The target is glutathione S-transferase: MLMDGAEDFRTKYVGMIYQNYDTGKDKYIEELPDRLSKFEAILSHNKSGFLVGDKVSIADYSLFDVLLNHQVLCSSCLDSFPAVKSFVEKMAARPKIKAFLESDAYKKLPINGNGKQ

The starting antibody Fv, numbered sequentially along each chain, is: VH: EVQLVESGGGLVQPGGSLRLSCAASGFTLSTYGIHWVRQAPGKGLEWVASINLLLEFISYADSVKGRFTISADTSKNTAYLQMNSLRAEDTAVYYCARDGPEVLRLNFRFGFAYWGQGTLVTVSS VL: DIQMTQSPSSLSASVGDRVTITCRASQSISSYLFAWYQQKPGKAPKLLIYSASSLASGVPSRFSGSRSGTDFTLTISSLQPEDFATYYCQQNNYHGVWTFGQGTKVELK

Structure prediction before any mutation:
Amino acid sequence: MLMDGAEDFRTKYVGMIYQNYDTGKDKYIEELPDRLSKFEAILSHNKSGFLVGDKVSIADYSLFDVLLNHQVLCSSCLDSFPAVKSFVEKMAARPKIKAFLESDAYKKLPINGNGKQ
Amino acid sequence: EVQLVESGGGLVQPGGSLRLSCAASGFTLSTYGIHWVRQAPGKGLEWVASINLLLEFISYADSVKGRFTISADTSKNTAYLQMNSLRAEDTAVYYCARDGPEVLRLNFRFGFAYWGQGTLVTVSS
Amino acid sequence: DIQMTQSPSSLSASVGDRVTITCRASQSISSYLFAWYQQKPGKAPKLLIYSASSLASGVPSRFSGSRSGTDFTLTISSLQPEDFATYYCQQNNYHGVWTFGQGTKVELK
């Protein structure tokens, strides 16, 4: 299921961040294209630009959040994935989300609980 | 200081209605998920409903779907649980809870880090 | 639907004991979506561990969490008097449903 895919992606990221960041980061980034290609295919196929159906869902916010984390990890990681990149821009442009991302409350949060990014 | 204070519990007949309130302070309801969790006397925890206004998300447990409505009033920084068609098995202490501080990253899936002290609902004839 | 089954339902232990509680999910779930709570009588639950293995703020290091397949484990390395309580596991699945386990009561032997 599409929600399973976003949560699996987050699980791999969290595992790297909390358990092998110092030694596993470069390999994680090297493997990113394989993980991102799944989402590229799904987002390219669905004309709404969302993961499921024609309305935003919790799966979209879960994927959006973890993709924001990956842009900090590797700023160029979405350059080869235009549908994923467009999805991130679309979600970030939603009015309540945009206001939140620009807020001091958001900017003060660490990206991860252990300070790794 | 983050605080959650539930109110509105009491004794009600089967088929009746109650509205619970969760008054929040120390944070803005518009940016965090709020959850209702209940605990029947001597029993375990049961998730009831969740709302996140930022993510435009509302969800209900199957046991309450169609009978309960979760809502929030950002001007009062208060979440509500409207409970209709109450049954004896709805008897419980009702807690409201908020996602942990680590969950402001557009995610309500982390644990419930802040809890109120609960309000008792008794459904009895 | 995801079912969360804790074992044991209760246990008796002495101060200083190593205590292990297991929570089995009925299907594979992300570690990110898993938490442990402690609840003492008459009190609200307290978050102990989120994301399967991350300690919540102010939780002592004697608490730890781990995962093997669909089995999640809470371990207390050396039980203290304040640790006698009921422990609950919880999952949040991408279906927007939160599920608690039935609880494990840890009692003084």

Nothing here is measured; all structures and outcomes are computed predictions.

## Step 1: CDR-H2

The starting design has no reliable pose on the target. Does heavy-chain Leu54→Glu/Leu55→Asn/Phe57→Val improve predicted binding, or is it a liability?

It's a liability, and the start remains the working design. The pose is still uncertain, so contacts cannot explain why.

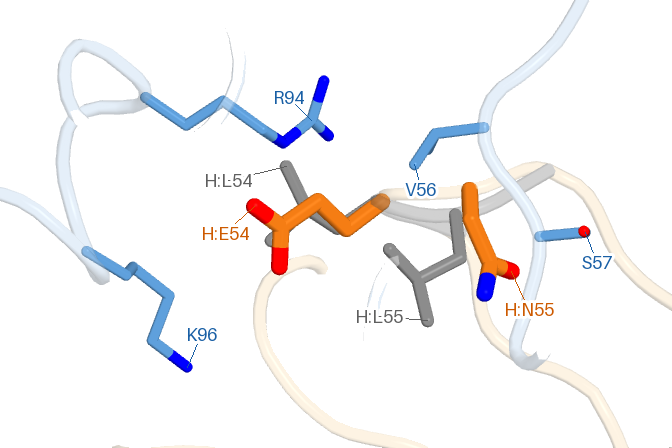
Heavy-chain Leu54→Glu/Leu55→Asn, old side chains gray and new orange, with target Val56, Ser57, Arg94 and Lys96 in blue. In every panel, a dashed line is a polar contact in that particular model; only those that persist from model to model count as bonds in the text.

## Step 2: CDR-L3

Light-chain Tyr94 has no assignable contacts. How would Tyr94→Leu change engagement with the target?

It greatly strengthens predicted engagement and is kept. Leu94 rests against target Met3 and forms a backbone-to-backbone hydrogen bond with target Ile58. The smaller side chain probably lets the backbones meet.

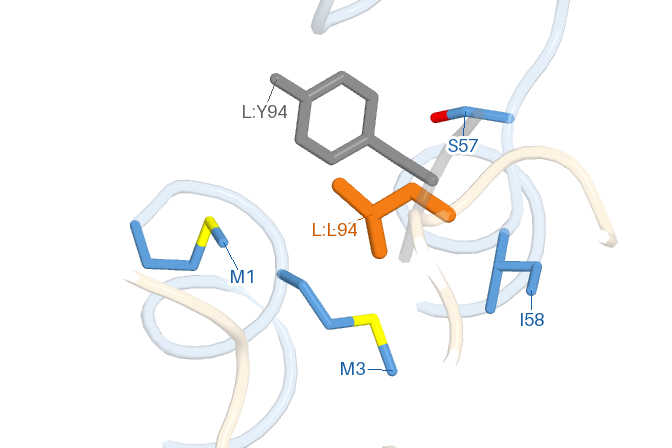
Light-chain Tyr94→Leu with target Met3 and Ile58.

## Step 3: CDR-H3

Heavy-chain Leu106 contacts target Phe64, Asp65 and Phe100, while heavy-chain Asn107 hydrogen-bonds to target Arg10. Could Leu106→Phe/Asn107→Gly cost some grip?

Yes, the modelled grip loosens, and both mutations are dropped. Phe106 additionally reaches target Ile97 and Leu101, but Gly107 holds nothing steadily. Crowding or the lost hydrogen bond could be responsible.

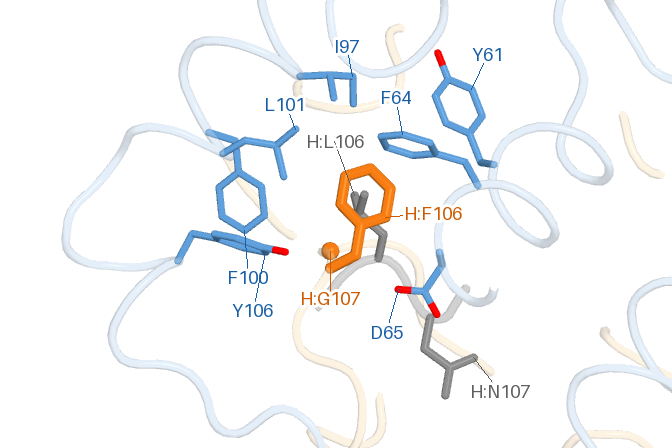
Heavy-chain Leu106→Phe/Asn107→Gly with target Phe64, Asp65 and Phe100.

## Step 4: Three loops

Heavy-chain Arg105 hydrogen-bonds to target Tyr106 and Leu109's backbone. Light-chain Tyr32 contacts target Asp4, Glu7 and Asp8, and light-chain Leu94 holds target Met3 and Ile58. Does heavy-chain Arg105→Tyr with light-chain Tyr32→His/Leu94→Ile bind more tightly than the working design?

No, predicted binding is much weaker, and nothing is kept. The new tyrosine and histidine only graze the target, and isoleucine loses the backbone bond to Ile58. Losing hydrogen bonds at all three sites likely matters.

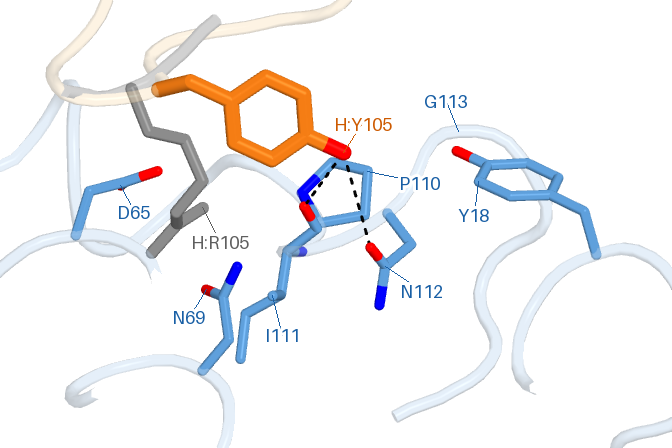
Heavy-chain Arg105→Tyr with target Asp65, Asn69 and Ile111.

## Step 5: CDR-H2 and CDR-L1

Heavy-chain Leu55 lies against target Tyr61, bonding to it through its backbone; light-chain Ser30 touches target Met3 and hydrogen-bonds to Asp4. Is the variant with heavy-chain Leu55→Val and light-chain Ser30→Tyr stronger or weaker?

Much weaker in the model, so it is discarded. Both hydrogen bonds vanish, the pose moves, and Tyr30 meets target Thr11. The ring may not fit where serine does.

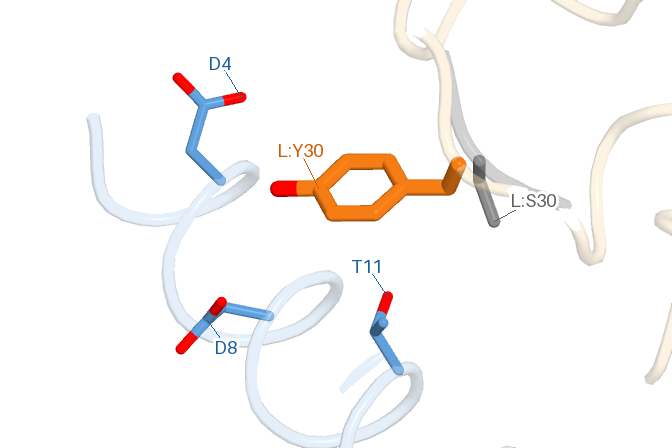
Light-chain Ser30→Tyr with target Asp4, Asp8 and Thr11.

## Step 6: CDR-H2 and CDR-H3

Heavy-chain Leu53 grazes target Lys96, heavy-chain Phe57 covers target Ser57, Ile58 and Tyr61, and heavy-chain Leu106 meets target Phe64 and Phe100. How does Leu53→Phe/Phe57→Arg/Leu106→Lys compare in predicted affinity?

It falls far short, and the working design stands. No reliable pose remains, plausibly because charged side chains replace two hydrophobic anchors.

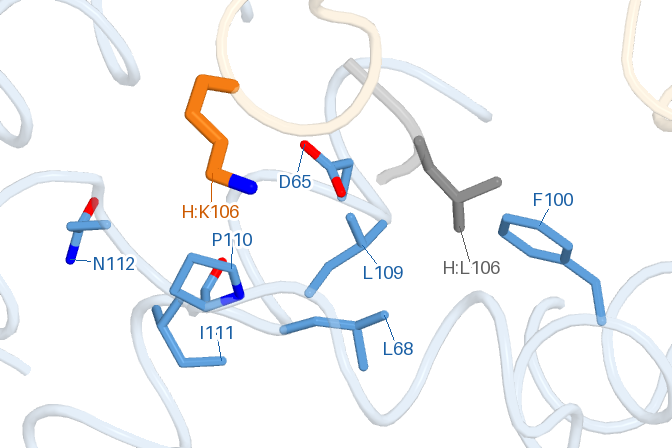
Heavy-chain Leu106→Lys, overlaid on the earlier pose, with target Asp65, Leu68 and Phe100.

## Step 7: Heavy-chain 55 and 105

Heavy-chain Leu55 holds target Tyr61, and heavy-chain Arg105 stretches along target Tyr106, Leu109 and Ile111. Does Leu55→Met/Arg105→Ile improve binding, or is it a liability?

It's a predicted liability and is dropped. Methionine preserves leucine's contacts, whereas isoleucine touches only target Tyr106 and loses both of arginine's hydrogen bonds, making it the likelier cause.

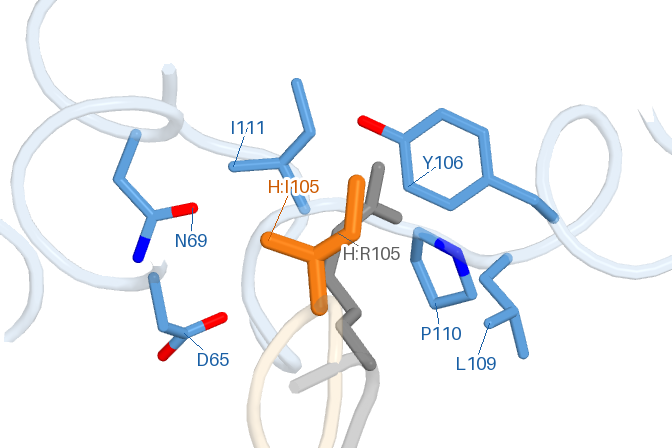
Heavy-chain Arg105→Ile with target Tyr106, Leu109 and Ile111.

## Step 8: CDR-H3 and CDR-L1

Heavy-chain Leu106 sits against target Phe64 and Phe100; light-chain Ser31 brushes target Asp4, and light-chain Tyr32 bonds to target Asp8. How would heavy-chain Leu106→Asn with light-chain Ser31→Ala/Tyr32→Asn change engagement?

It sharply weakens computed engagement and is rejected. In a shifted pose, Asn32 hydrogen-bonds to target Glu7 and Thr11, but Asn106 leaves both phenylalanines. The new polar bonds apparently cannot replace hydrophobic packing.

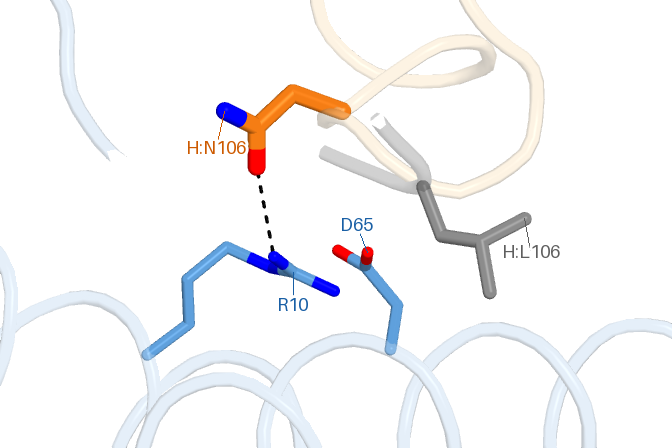
Heavy-chain Leu106→Asn with target Arg10 and Asp65.

## Step 9: CDR-H3 and CDR-L3

Heavy-chain Leu106 contacts target Phe64, Asp65 and Phe100, while light-chain Asn92 skims target Ile58. Could heavy-chain Leu106→Ile with light-chain Asn92→Gly cost some grip?

No, the predicted grip tightens, and both carry forward. Ile106 contacts target Asp65, Leu68, Leu101 and Tyr106; Gly92 makes no lasting contact. Heavy-chain Leu104 gains target Pro110 and Asn112. Reshaped hydrophobic packing may help, though either mutation could contribute.

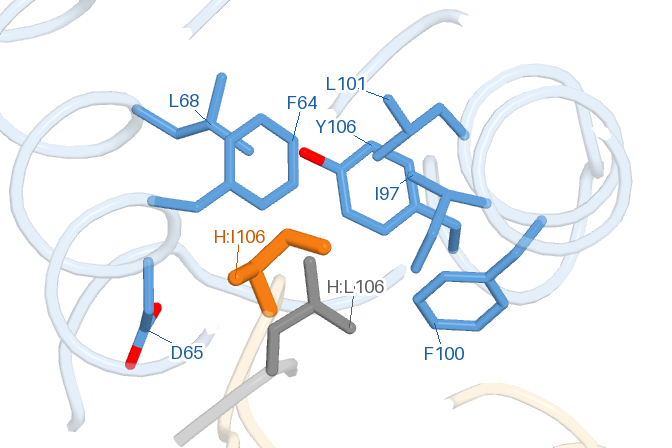
Heavy-chain Leu106→Ile with target Asp65, Leu68, Leu101 and Tyr106.

## Step 10: CDR-H3

Heavy-chain Asp99 and Glu102 lack steady contacts, and heavy-chain Phe110 leans on target Ile58. Does Asp99→Asn/Glu102→Gln/Phe110→Tyr bind more tightly?

Yes, it is predicted to, and becomes the working design. Tyr110 keeps target Ile58, and Gln102 grazes target Leu109. The pose shifts, with heavy-chain Arg105 gaining hydrogen bonds to target Asp65 and Tyr106. Removing two negative charges may ease the loop's approach to Asp65.

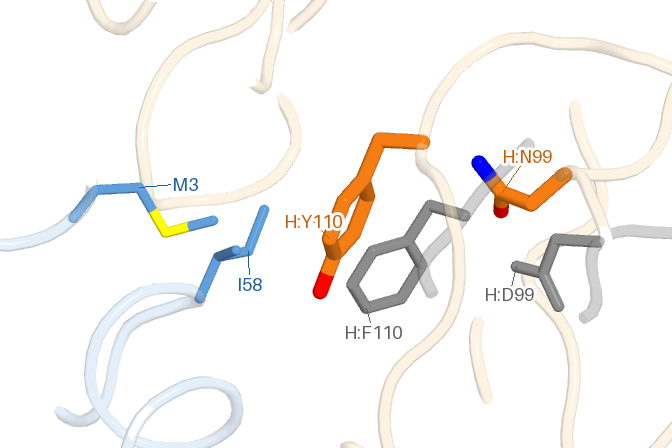
Heavy-chain Asp99→Asn/Phe110→Tyr with target Met3 and Ile58.

## Step 11: Three loops

Heavy-chain Leu54 contacts target Lys96, Ile97 and Phe100, heavy-chain Tyr110 meets target Ile58, and light-chain Tyr32 spans target Asp4, Glu7 and Asp8. Is heavy-chain Leu54→Tyr/Tyr110→Ile with light-chain Tyr32→Asn stronger or weaker?

Far weaker by prediction, and it is set aside. Tyr54 retains only target Phe100, Asn32 only target Glu7, and Ile110 disengages. Thinner packing across all three sites is the likely reason.

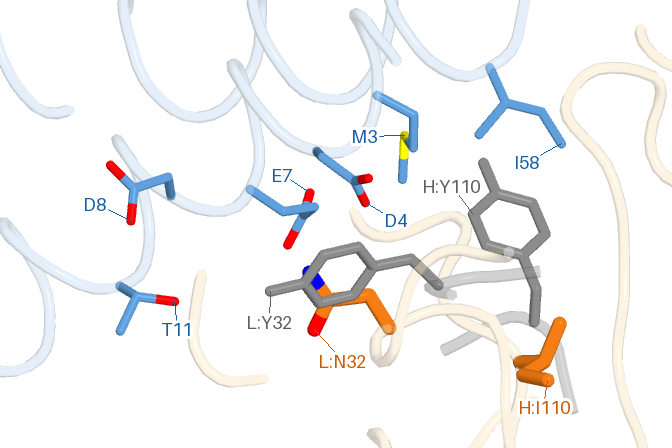
Light-chain Tyr32→Asn and heavy-chain Tyr110→Ile with target Glu7, Asp8 and Ile58.

## Step 12: Heavy-chain 106

Heavy-chain Ile106 now touches target Asp65 and Phe100. How does Ile106→Phe compare in affinity?

Its expected affinity falls short, so isoleucine stays. The ring adds target Tyr61, Phe64, Ile97 and Leu101, yet light-chain Tyr32 loses its bond to target Asp8. The local contacts don't explain the decline; extra bulk may disturb the wider fit.

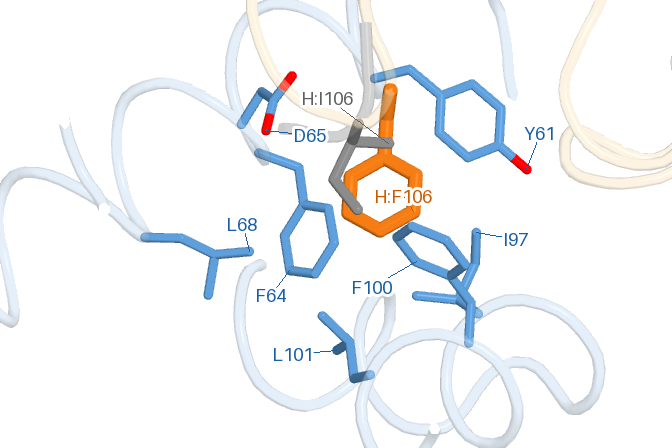
Heavy-chain Ile106→Phe with target Phe64, Ile97 and Phe100.

## Step 13: CDR-H1 and CDR-L1

Heavy-chain Thr28 has no stable contact, heavy-chain Thr31 touches target Phe100, and light-chain Tyr32 meets target Asp4, Glu7 and Asp8. Does heavy-chain Thr28→Asp/Thr31→Ile with light-chain Tyr32→Asp improve binding, or is it a liability?

It improves predicted binding and is kept. Ile31 offers target Phe100 a more hydrophobic partner, and heavy-chain Asn107 gains target Tyr61 and Ser62. Asp28 stays unengaged, while Asp32 touches target Met3 and like-charged Glu7. Better packing may outweigh that repulsion.

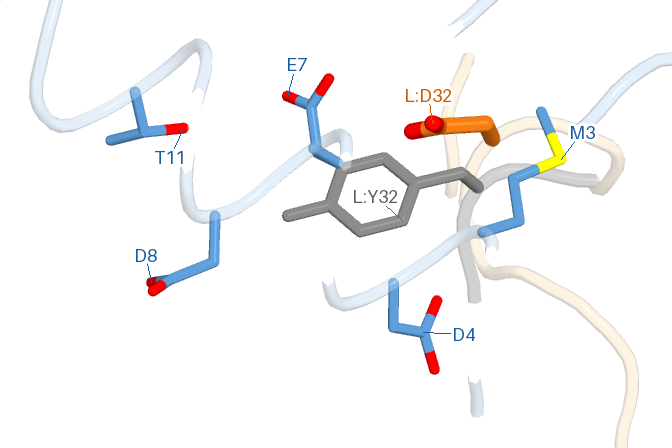
Light-chain Tyr32→Asp with target Met3, Asp4 and Glu7.

## Step 14: CDR-H3

Heavy-chain Leu104 contacts target Arg10, Asp65, Val66 and Asn69; heavy-chain Ile106 contacts target Phe64, Asp65, Leu68 and Phe100; heavy-chain Tyr110 touches target Ile58. Could Leu104→Phe/Ile106→Arg/Tyr110→Trp cost some grip?

Yes, the modelled grip loosens greatly, and none is kept. Trp110 retains target Ile58, but the pose moves: Phe104 occupies isoleucine's former patch and Arg106 goes to target Pro110. That hydrophobic patch probably disfavors a buried charge.

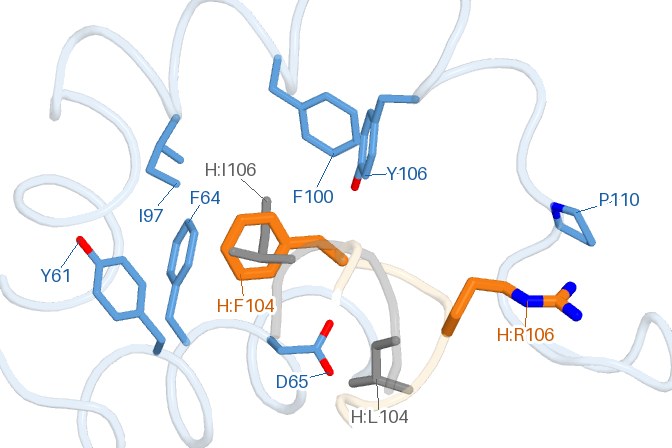
Heavy-chain Leu104→Phe/Ile106→Arg with target Phe64, Phe100 and Pro110.

## Step 15: Heavy-chain 106

Heavy-chain Ile106 nestles against target Phe64, Leu68 and Phe100, its backbone bonded to Asp65. Does Ile106→Val bind more tightly?

No, computed binding is far weaker, so isoleucine stays. Valine keeps only target Phe100. One carbon smaller, it seems unable to fill the patch and seat the backbone.

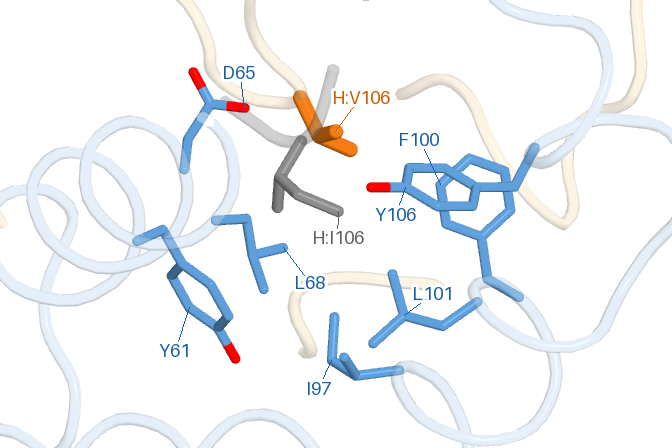
Heavy-chain Ile106→Val with target Asp65, Leu68 and Phe100.

## What does this target want?

The best predicted design, far ahead of the start, combines steps 2, 9, 10 and 13: VH: EVQLVESGGGLVQPGGSLRLSCAASGFDLSIYGIHWVRQAPGKGLEWVASINLLLEFISYADSVKGRFTISADTSKNTAYLQMNSLRAEDTAVYYCARNGPQVLRINFRYGFAYWGQGTLVTVSS VL: DIQMTQSPSSLSASVGDRVTITCRASQSISSDLFAWYQQKPGKAPKLLIYSASSLASGVPSRFSGSRSGTDFTLTISSLQPEDFATYYCQQGNLHGVWTFGQGTKVELK

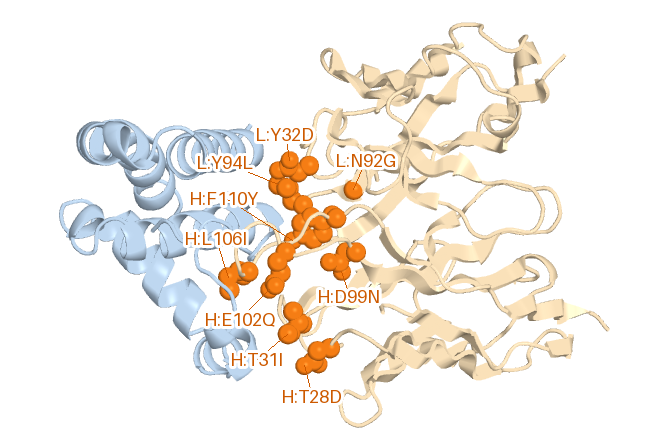
The final complex, target pale blue and binder pale orange, with mutated side chains as orange spheres.

The predictions favor a medium-sized aliphatic side chain at heavy-chain 106, against target Phe64, Leu68 and Phe100, with the backbone of heavy-chain 104–107 hydrogen-bonding to target Asp65. They also favor leucine at light-chain 94, beside target Met3 and Ile58. Single mutations support both side-chain choices.

Less directly, they favor heavy-chain Arg105, which bonds to target Asn69 and Tyr106; hydrophobic heavy-chain 31 and 54 on target Phe100; aromatic heavy-chain 57 and 110 on target Ile58; and small, polar light-chain 30 beside target Asp4. Heavy-chain Leu55 on target Tyr61 and a salt bridge from heavy-chain Glu56 to target Arg94 extend the modelled interface.

They disfavor valine or phenylalanine at heavy-chain 106 and, judging from combined mutations, polar or charged residues there and the loss of Arg105. Fit appears to matter more than touching additional residues.